A lone arginine stood at the end of a run of mostly hydrophobic strand residues in the site addressed on the target, a DUF2513 domain-containing protein from Gemella. The binder was a 94-residue minibinder. All structures and effects on binding described here came from prediction, and none from laboratory measurement.

Target sequence: MKLNFDLIRELLLECESKSNDSKLSQSEIDVFIRNNDYSLEEVAYHIQRLLEAGFVKGKVEILNGLIVIYRISCITWDGHHFLDTIRSEKVWDTAKKVSKELGIRSLSAFFQIATTTASQMITNYL

Starting binder: DKVSRFYYDSDKQELYKDGVLVEEIIYGIVALNIRVTVLIDGVETTYKKAVEVMFIVGKGSAYVNIFYKDDSYVIIDLNGKDAEIEVVELDPNQ

Co-folded model of the target and the binder:
Amino acid sequence: MKLNFDLIRELLLECESKSNDSKLSQSEIDVFIRNNDYSLEEVAYHIQRLLEAGFVKGKVEILNGLIVIYRISCITWDGHHFLDTIRSEKVWDTAKKVSKELGIRSLSAFFQIATTTASQMITNYL
Amino acid sequence: DKVSRFYYDSDKQELYKDGVLVEEIIYGIVALNIRVTVLIDGVETTYKKAVEVMFIVGKGSAYVNIFYKDDSYVIIDLNGKDAEIEVVELDPNQ
């Protein structure tokens, strides 16, 4: 399955919108899936990528080929830093464009591009 | 109080809610105070003060997940077992 950076950003923004702990329960993820016309498999794949990157805490558990647990318990310090970097639409759009041109397929490499983009924009305005 | 009665037929691998087939792979109940009573092979187990109950039935597998306010959970494996599950939505202070 191909990494969808827009889904990554949407999941983090959804977590941040919660009043407590930036958590998404299993039922809240079901609502998110339904409202945004994603599949559970797609969302679980991206939660796993966020877990691997250390941007969230949470759990994805598969038993007998069935996704039975899928939840985010919080956004980590690194996850908040990532979200703050990509919150700017200019940084976001540029990072996606550069990542597409360079064939970037990992969240870690995408974050490096977003960080560089943000730094260049700050330098240009100073 | 709102009561929902579920039956899992292990031979058919089908979940029924109040006698009606549940066609969704994932069926959930969310409330402030849920009591779940599970009867399997004559053994009754009661789970109190849950906030979310999720039935996951498909691809030859069946589970009931019970979630609590503190983010803890229990996974109940229904595979190969007929089960009666009563879900009661209670007043938050009971």

Each variant introduced replacements into the running best, initially the starting binder.

## Variant 1: Glu52Asp, Phe67Tyr

Binder Glu52 hydrogen-bonded to the backbone of target Ser27, and Phe67 lay against target Gln26, Ile69 and Arg71. When Glu52Asp and Phe67Tyr were modeled, the complex was strongly destabilized. No reliable binding arrangement emerged. Shorter reach at 52 or a poorly accommodated hydroxyl at 67 could have been responsible.

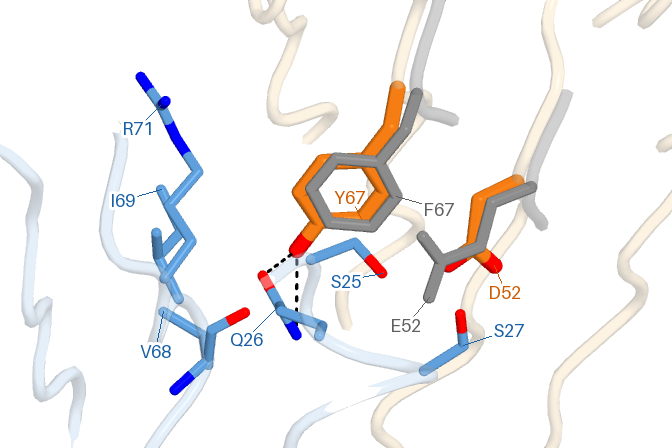
Glu52Asp and Phe67Tyr near target Ser27, Ile69 and Arg71, with old side chains gray, new ones orange and target residues blue. The close-ups each come from a single predicted structure, whose polar contacts are dashed; the text follows the consensus of the predictions, so the two can differ.

## Variant 2: Lys59Tyr, Phe67Tyr, Asp71Asn

Binder Lys59 grazed target Glu41, Gly65 and Leu66, Phe67 met target Gln26, Ile69 and Arg71, and Asp71 formed a salt bridge with that arginine. The predicted outcome for target engagement was a large loss. Placement was again uncertain. Phe67Tyr was the shared suspect, although neutralizing Asp71 offered another explanation.

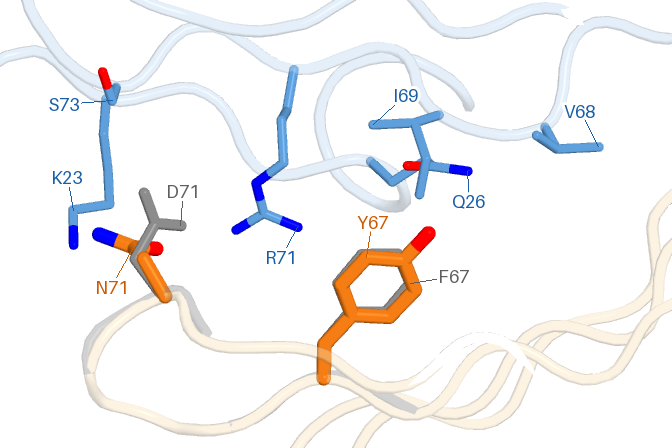
Phe67Tyr and Asp71Asn, overlaid on the earlier pose, near target Gln26, Ile69 and Arg71.

## Variant 3: Ile66Val

Binder Ile66 had no steady target contact. Predicted binding by the Ile66Val variant resembled that of the running best, which was retained. Valine also stayed clear of the target, consistent with a side chain facing away from the interface, while binder Met54 gained contact with target Ser27.

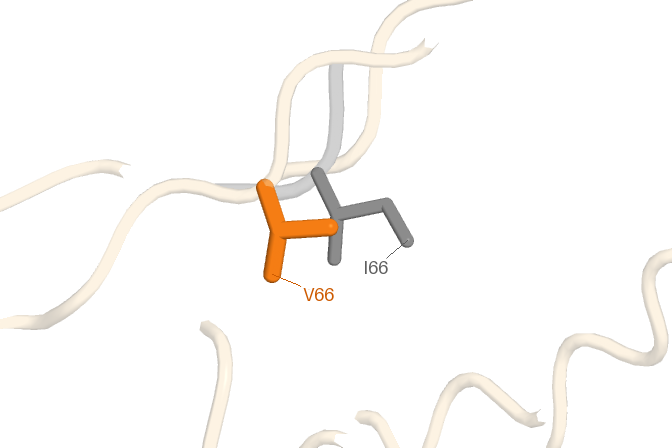
Ile66Val, with no target residue close enough to draw.

## Variant 4: Glu52Ile

Binder Glu52 touched target Ser27 and hydrogen-bonded to its backbone. Modeling Glu52Ile greatly destabilized the complex. The binder could not be placed with confidence, probably because isoleucine's side chain cannot hydrogen-bond to this polar edge of the site.

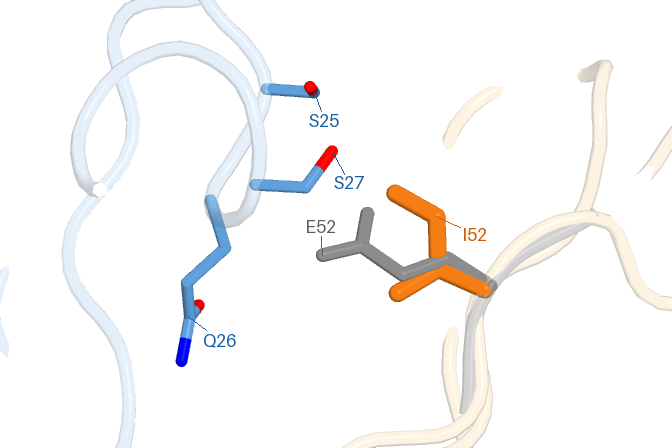
Glu52Ile, overlaid on the earlier pose, near target Ser25, Gln26 and Ser27.

## Variant 5: Tyr73Met

Binder Tyr73 rested against target Ile69. The computed outcome of Tyr73Met was a loss of engagement. No dependable pose remained, suggesting that a flexible hydrophobic chain substituted poorly for a broad aromatic ring.

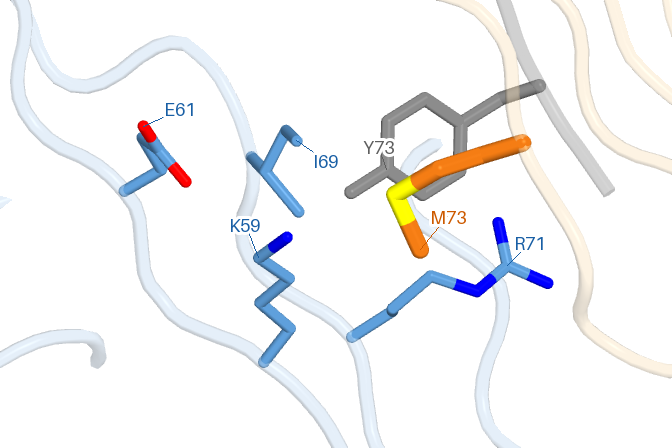
Tyr73Met near target Lys59, Glu61, Ile69 and Arg71.

## Variant 6: Ile56Tyr, Ser61Thr, Tyr73Arg

Binder Ile56 contacted target Leu66 and Val68, Ser61 brushed target Asn64 and Leu66, and Tyr73 covered target Ile69. Predicted binding trailed far behind that of the running best. The binder's position was unresolved. Crowding at 56 or exchanging the ring at 73 for a positive charge was plausible, but neither was isolated.

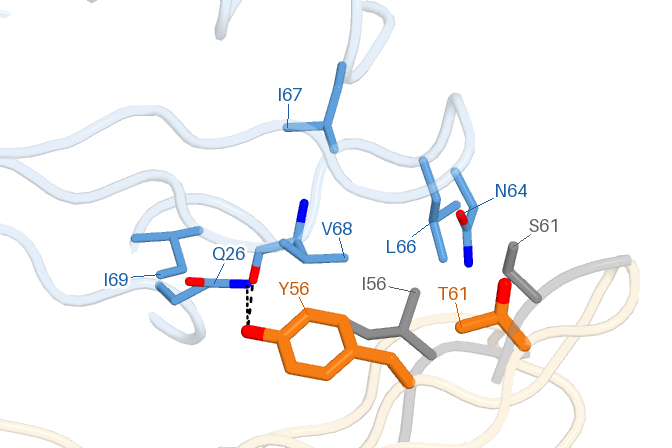
Ile56Tyr and Ser61Thr near target Asn64, Leu66 and Val68.

## Variant 7: Tyr63Lys, Lys69Met

Binder Tyr63 sat against target Leu63, Leu66 and Val68 and hydrogen-bonded to target Asn64, whereas loop residue Lys69 only skimmed target Lys23. When both replacements were modeled, the complex was severely destabilized. No credible arrangement resulted. Putting charged lysine against a hydrophobic patch seemed the likelier cause.

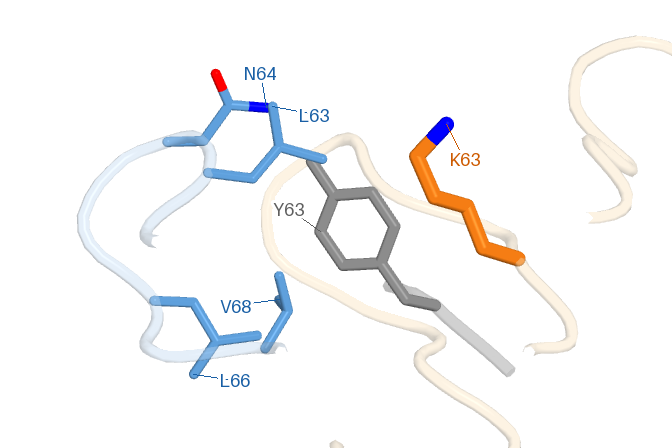
Tyr63Lys near target Leu63, Asn64, Leu66 and Val68.

## Variant 8: Glu14Arg, Asn65Ser

Binder Glu14 lacked steady target contact, and Asn65, on the central binding strand, hydrogen-bonded to the backbone of target Val68. The predicted outcome was a large improvement, and this variant became the running best. Ser65 kept the bond, Arg14 remained off the interface, and Met54 reached target Ser27. These contacts did not explain so large a gain, although the smaller serine may have fitted better.

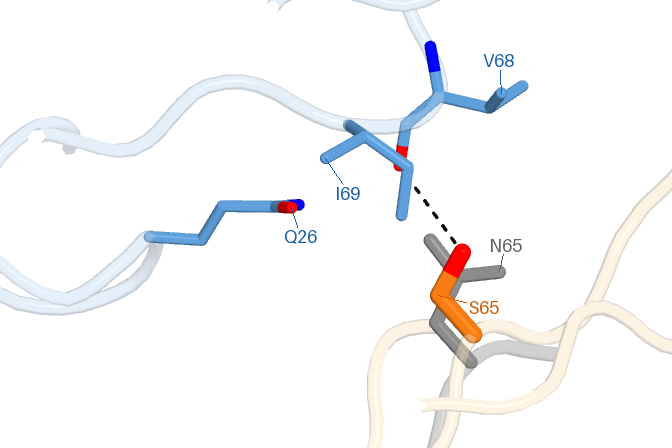
Asn65Ser near target Gln26, Val68 and Ile69.

## Variant 9: Ile25Pro, Gly58Asp, Ser61Leu

Binder Ile25 had no steady contact, Gly58 grazed target Leu66, and Ser61 now rested against that leucine. Predicted binding surpassed that of the running best, and all three replacements were carried forward. Leu61 contacted target Asn64 as well as Leu66, while Pro25 and Asp58 added no contacts. Binder Ile26, Met54 and Lys59 lost contact with target Tyr70, Ser27 and Leu66, respectively. Greater hydrophobic coverage by Leu61 may have outweighed those losses.

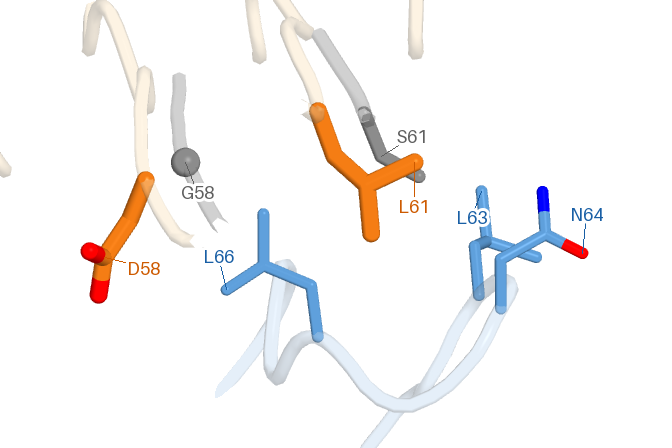
Ser61Leu and Gly58Asp near target Leu63, Asn64 and Leu66.

## Variant 10: Phe67Gln, Ile75Asn

Binder Phe67 and Ile75 both touched target Ile69, with Phe67 also reaching target Gln26 and Arg71, and Ile75 target Leu63. In the model, the pair of replacements strongly destabilized the complex. No trustworthy pose was found, probably because two polar amides covered the hydrophobic surface poorly.

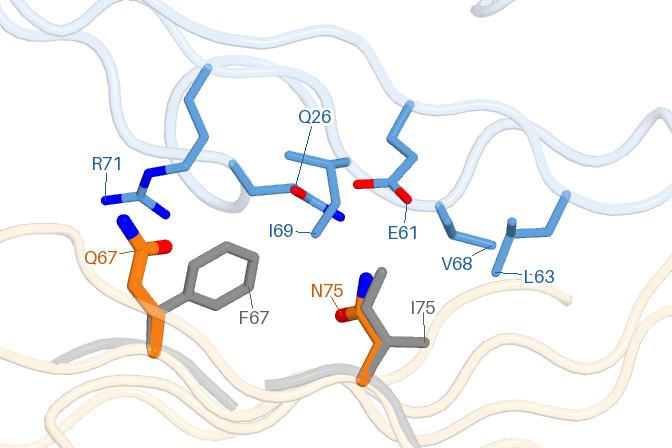
Phe67Gln and Ile75Asn, overlaid on the earlier pose, near target Leu63, Ile69 and Arg71.

## Variant 11: Arg14Glu, Leu32Glu, Ile75Val

Binder Arg14 and Leu32 made no steady contacts, while Ile75 met target Leu63 and Ile69. The predicted outcome was essentially no change, and the running best stood. Val75 kept target Ile69 and traded Leu63 for Val68, suggesting that a smaller hydrophobic residue sufficed. Neither glutamate engaged the target. Tolerance of the reversal at 14 hinted that Asn65Ser had driven the gain in variant 8.

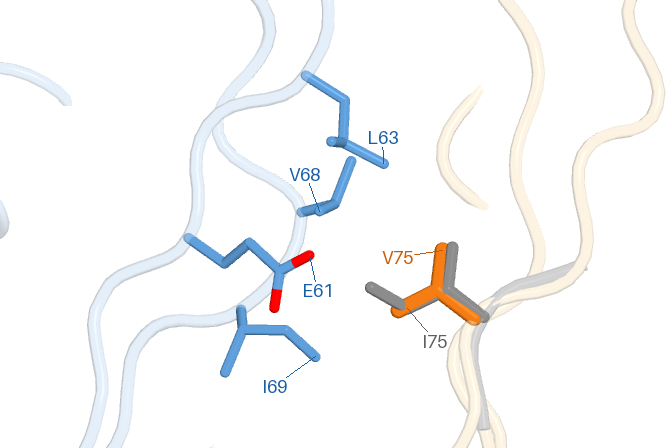
Ile75Val near target Leu63, Val68 and Ile69.

## Variant 12: Ser65Pro

Binder Ser65 hydrogen-bonded to the backbone of target Val68. Predicted binding by the Ser65Pro variant exceeded that of the running best, which it replaced. Proline gave up the bond but nestled against target Val68 and Ile69, and binder Ile75 also reached Val68. Compact nonpolar contact was apparently worth more here than the hydrogen bond.

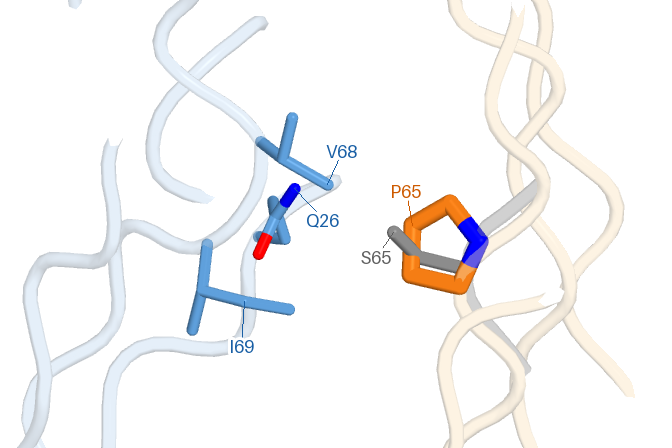
Ser65Pro near target Gln26, Val68 and Ile69.

## Variant 13: Pro65Tyr

Binder Pro65 lay against target Val68 and Ile69. When Pro65Tyr was modeled, the complex was greatly destabilized. The pose shifted, with Tyr65 retaining target Ile69 and hydrogen-bonding to target Glu61. Despite other new contacts, binder Glu52 lost its bonds to target Ser27, and Ile56 left target Leu66. The ring was probably too large for the original fit.

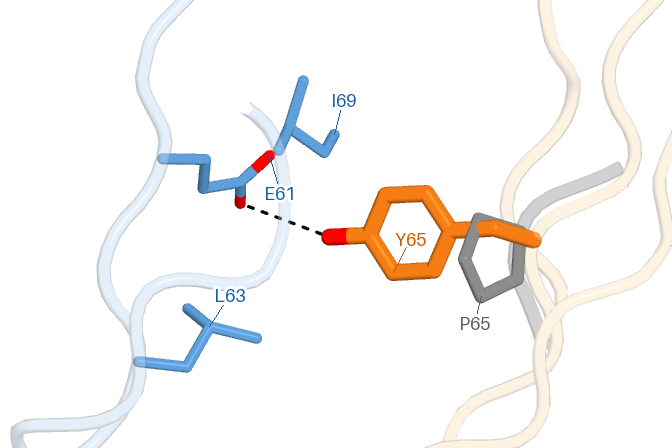
Pro65Tyr, with the old binder overlaid on the new pose, near target Glu61, Leu63 and Ile69.

## Variant 14: Glu52Asp, Tyr73Trp

By now, binder Glu52 bonded to the side chain and backbone of target Ser27 and formed a salt bridge with target Arg71. Tyr73 touched target Lys59 and Ile69 and hydrogen-bonded to target Glu61. Computed engagement showed no real change, so neither replacement was kept. Asp52 retained only the Ser27 side-chain bond. Trp73 lost the Glu61 bond but added target Arg71 to its contacts, possibly compensating. Tolerance of Asp52 in this later background cast further suspicion on Phe67Tyr in variant 1.

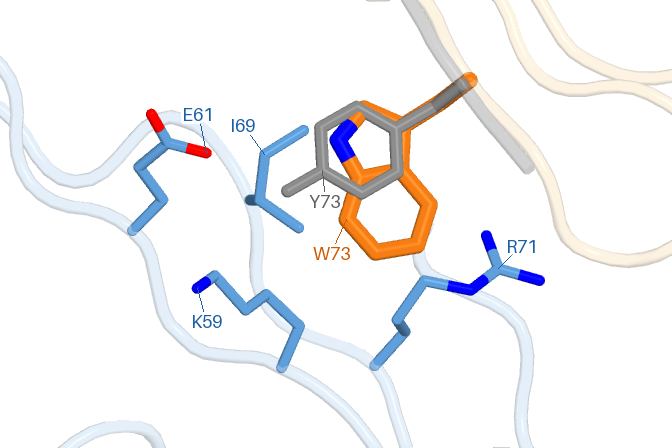
Tyr73Trp near target Lys59, Glu61, Ile69 and Arg71.

## Variant 15: Leu61Ile, Tyr63His

Binder Leu61 contacted target Asn64 and Leu66, while Tyr63 spanned target Leu63, Leu66 and Val68 and bonded to Asn64. Predicted binding fell far short of the running best. Ile61 kept both partners, but His63 lost Leu66 and the hydrogen bond. Binder Pro65 and Ile75 also left target Val68, and Asp71 left target Lys23. The smaller, more polar histidine was the likelier cause.

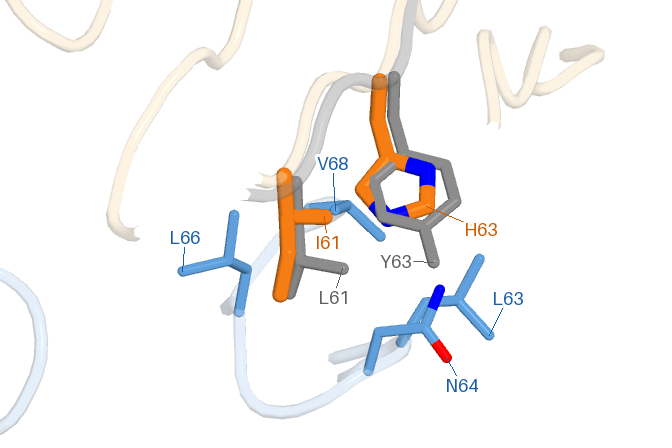
Tyr63His and Leu61Ile near target Leu63, Asn64, Leu66 and Val68.

## Variant 16: Glu52Ser, Met54Tyr

Binder Glu52 held target Ser27 and Arg71, and Met54 touched target Gln26. Modeling both replacements destabilized the complex. Ser52 made no steady contact, while Tyr54 kept Gln26 and bonded to the backbone of target Ser27. That bond apparently did not make up for the lost carboxylate.

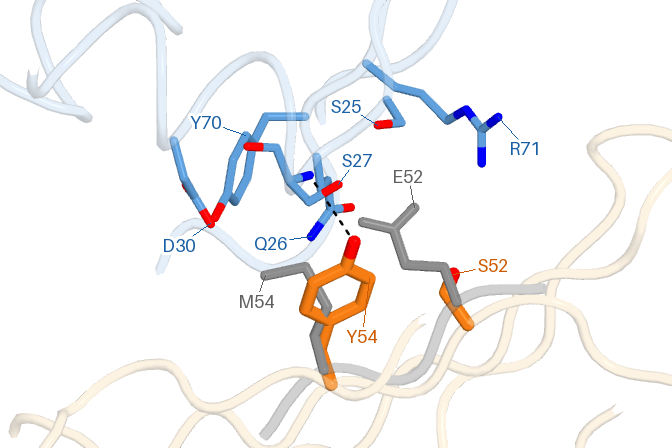
Glu52Ser and Met54Tyr near target Gln26, Ser27 and Arg71.

## The final design and the target's preferences

Variant 12 was the overall best, with a confidently modeled interface and predicted binding far above that of the start. It carried Glu14Arg, Ile25Pro, Gly58Asp, Ser61Leu and Asn65Pro, the last reached through serine.

Final binder: DKVSRFYYDSDKQRLYKDGVLVEEPIYGIVALNIRVTVLIDGVETTYKKAVEVMFIVDKGLAYVPIFYKDDSYVIIDLNGKDAEIEVVELDPNQ

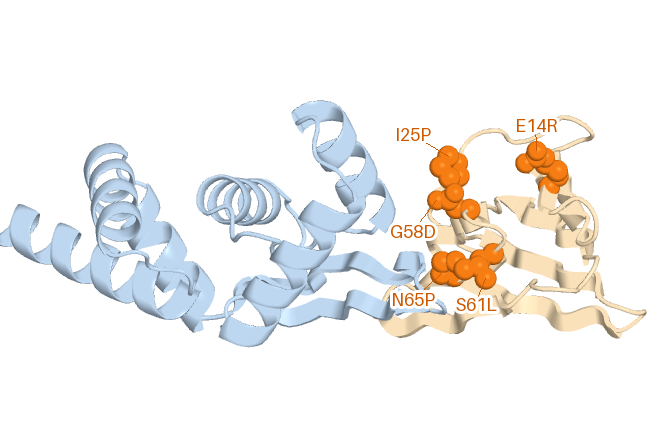
The final complex, with the target pale blue, the binder pale orange and side chains differing from the start as orange spheres.

The predictions favored hydrophobic coverage of target Leu63, Leu66, Val68 and Ile69. On the binder, this meant a compact residue at 65, best of all proline, and an aromatic ring at 73. Evidence from combined replacements also supported Ile56, Leu61, Tyr63, Phe67 and isoleucine or valine at 75.

At the rim, the models favored an acidic residue at binder position 52 facing target Ser27. Binder Asp71 paired with target Lys23 and Arg71, and binder Lys59 with target Glu41, although neither was tested alone. The predictions disfavored a bulky ring at 65, loss of the acid at 52 and nonaromatic residues at 73, and, less directly, tyrosine at 67 and lysine, histidine or amides in place of the residues covering the hydrophobic patch.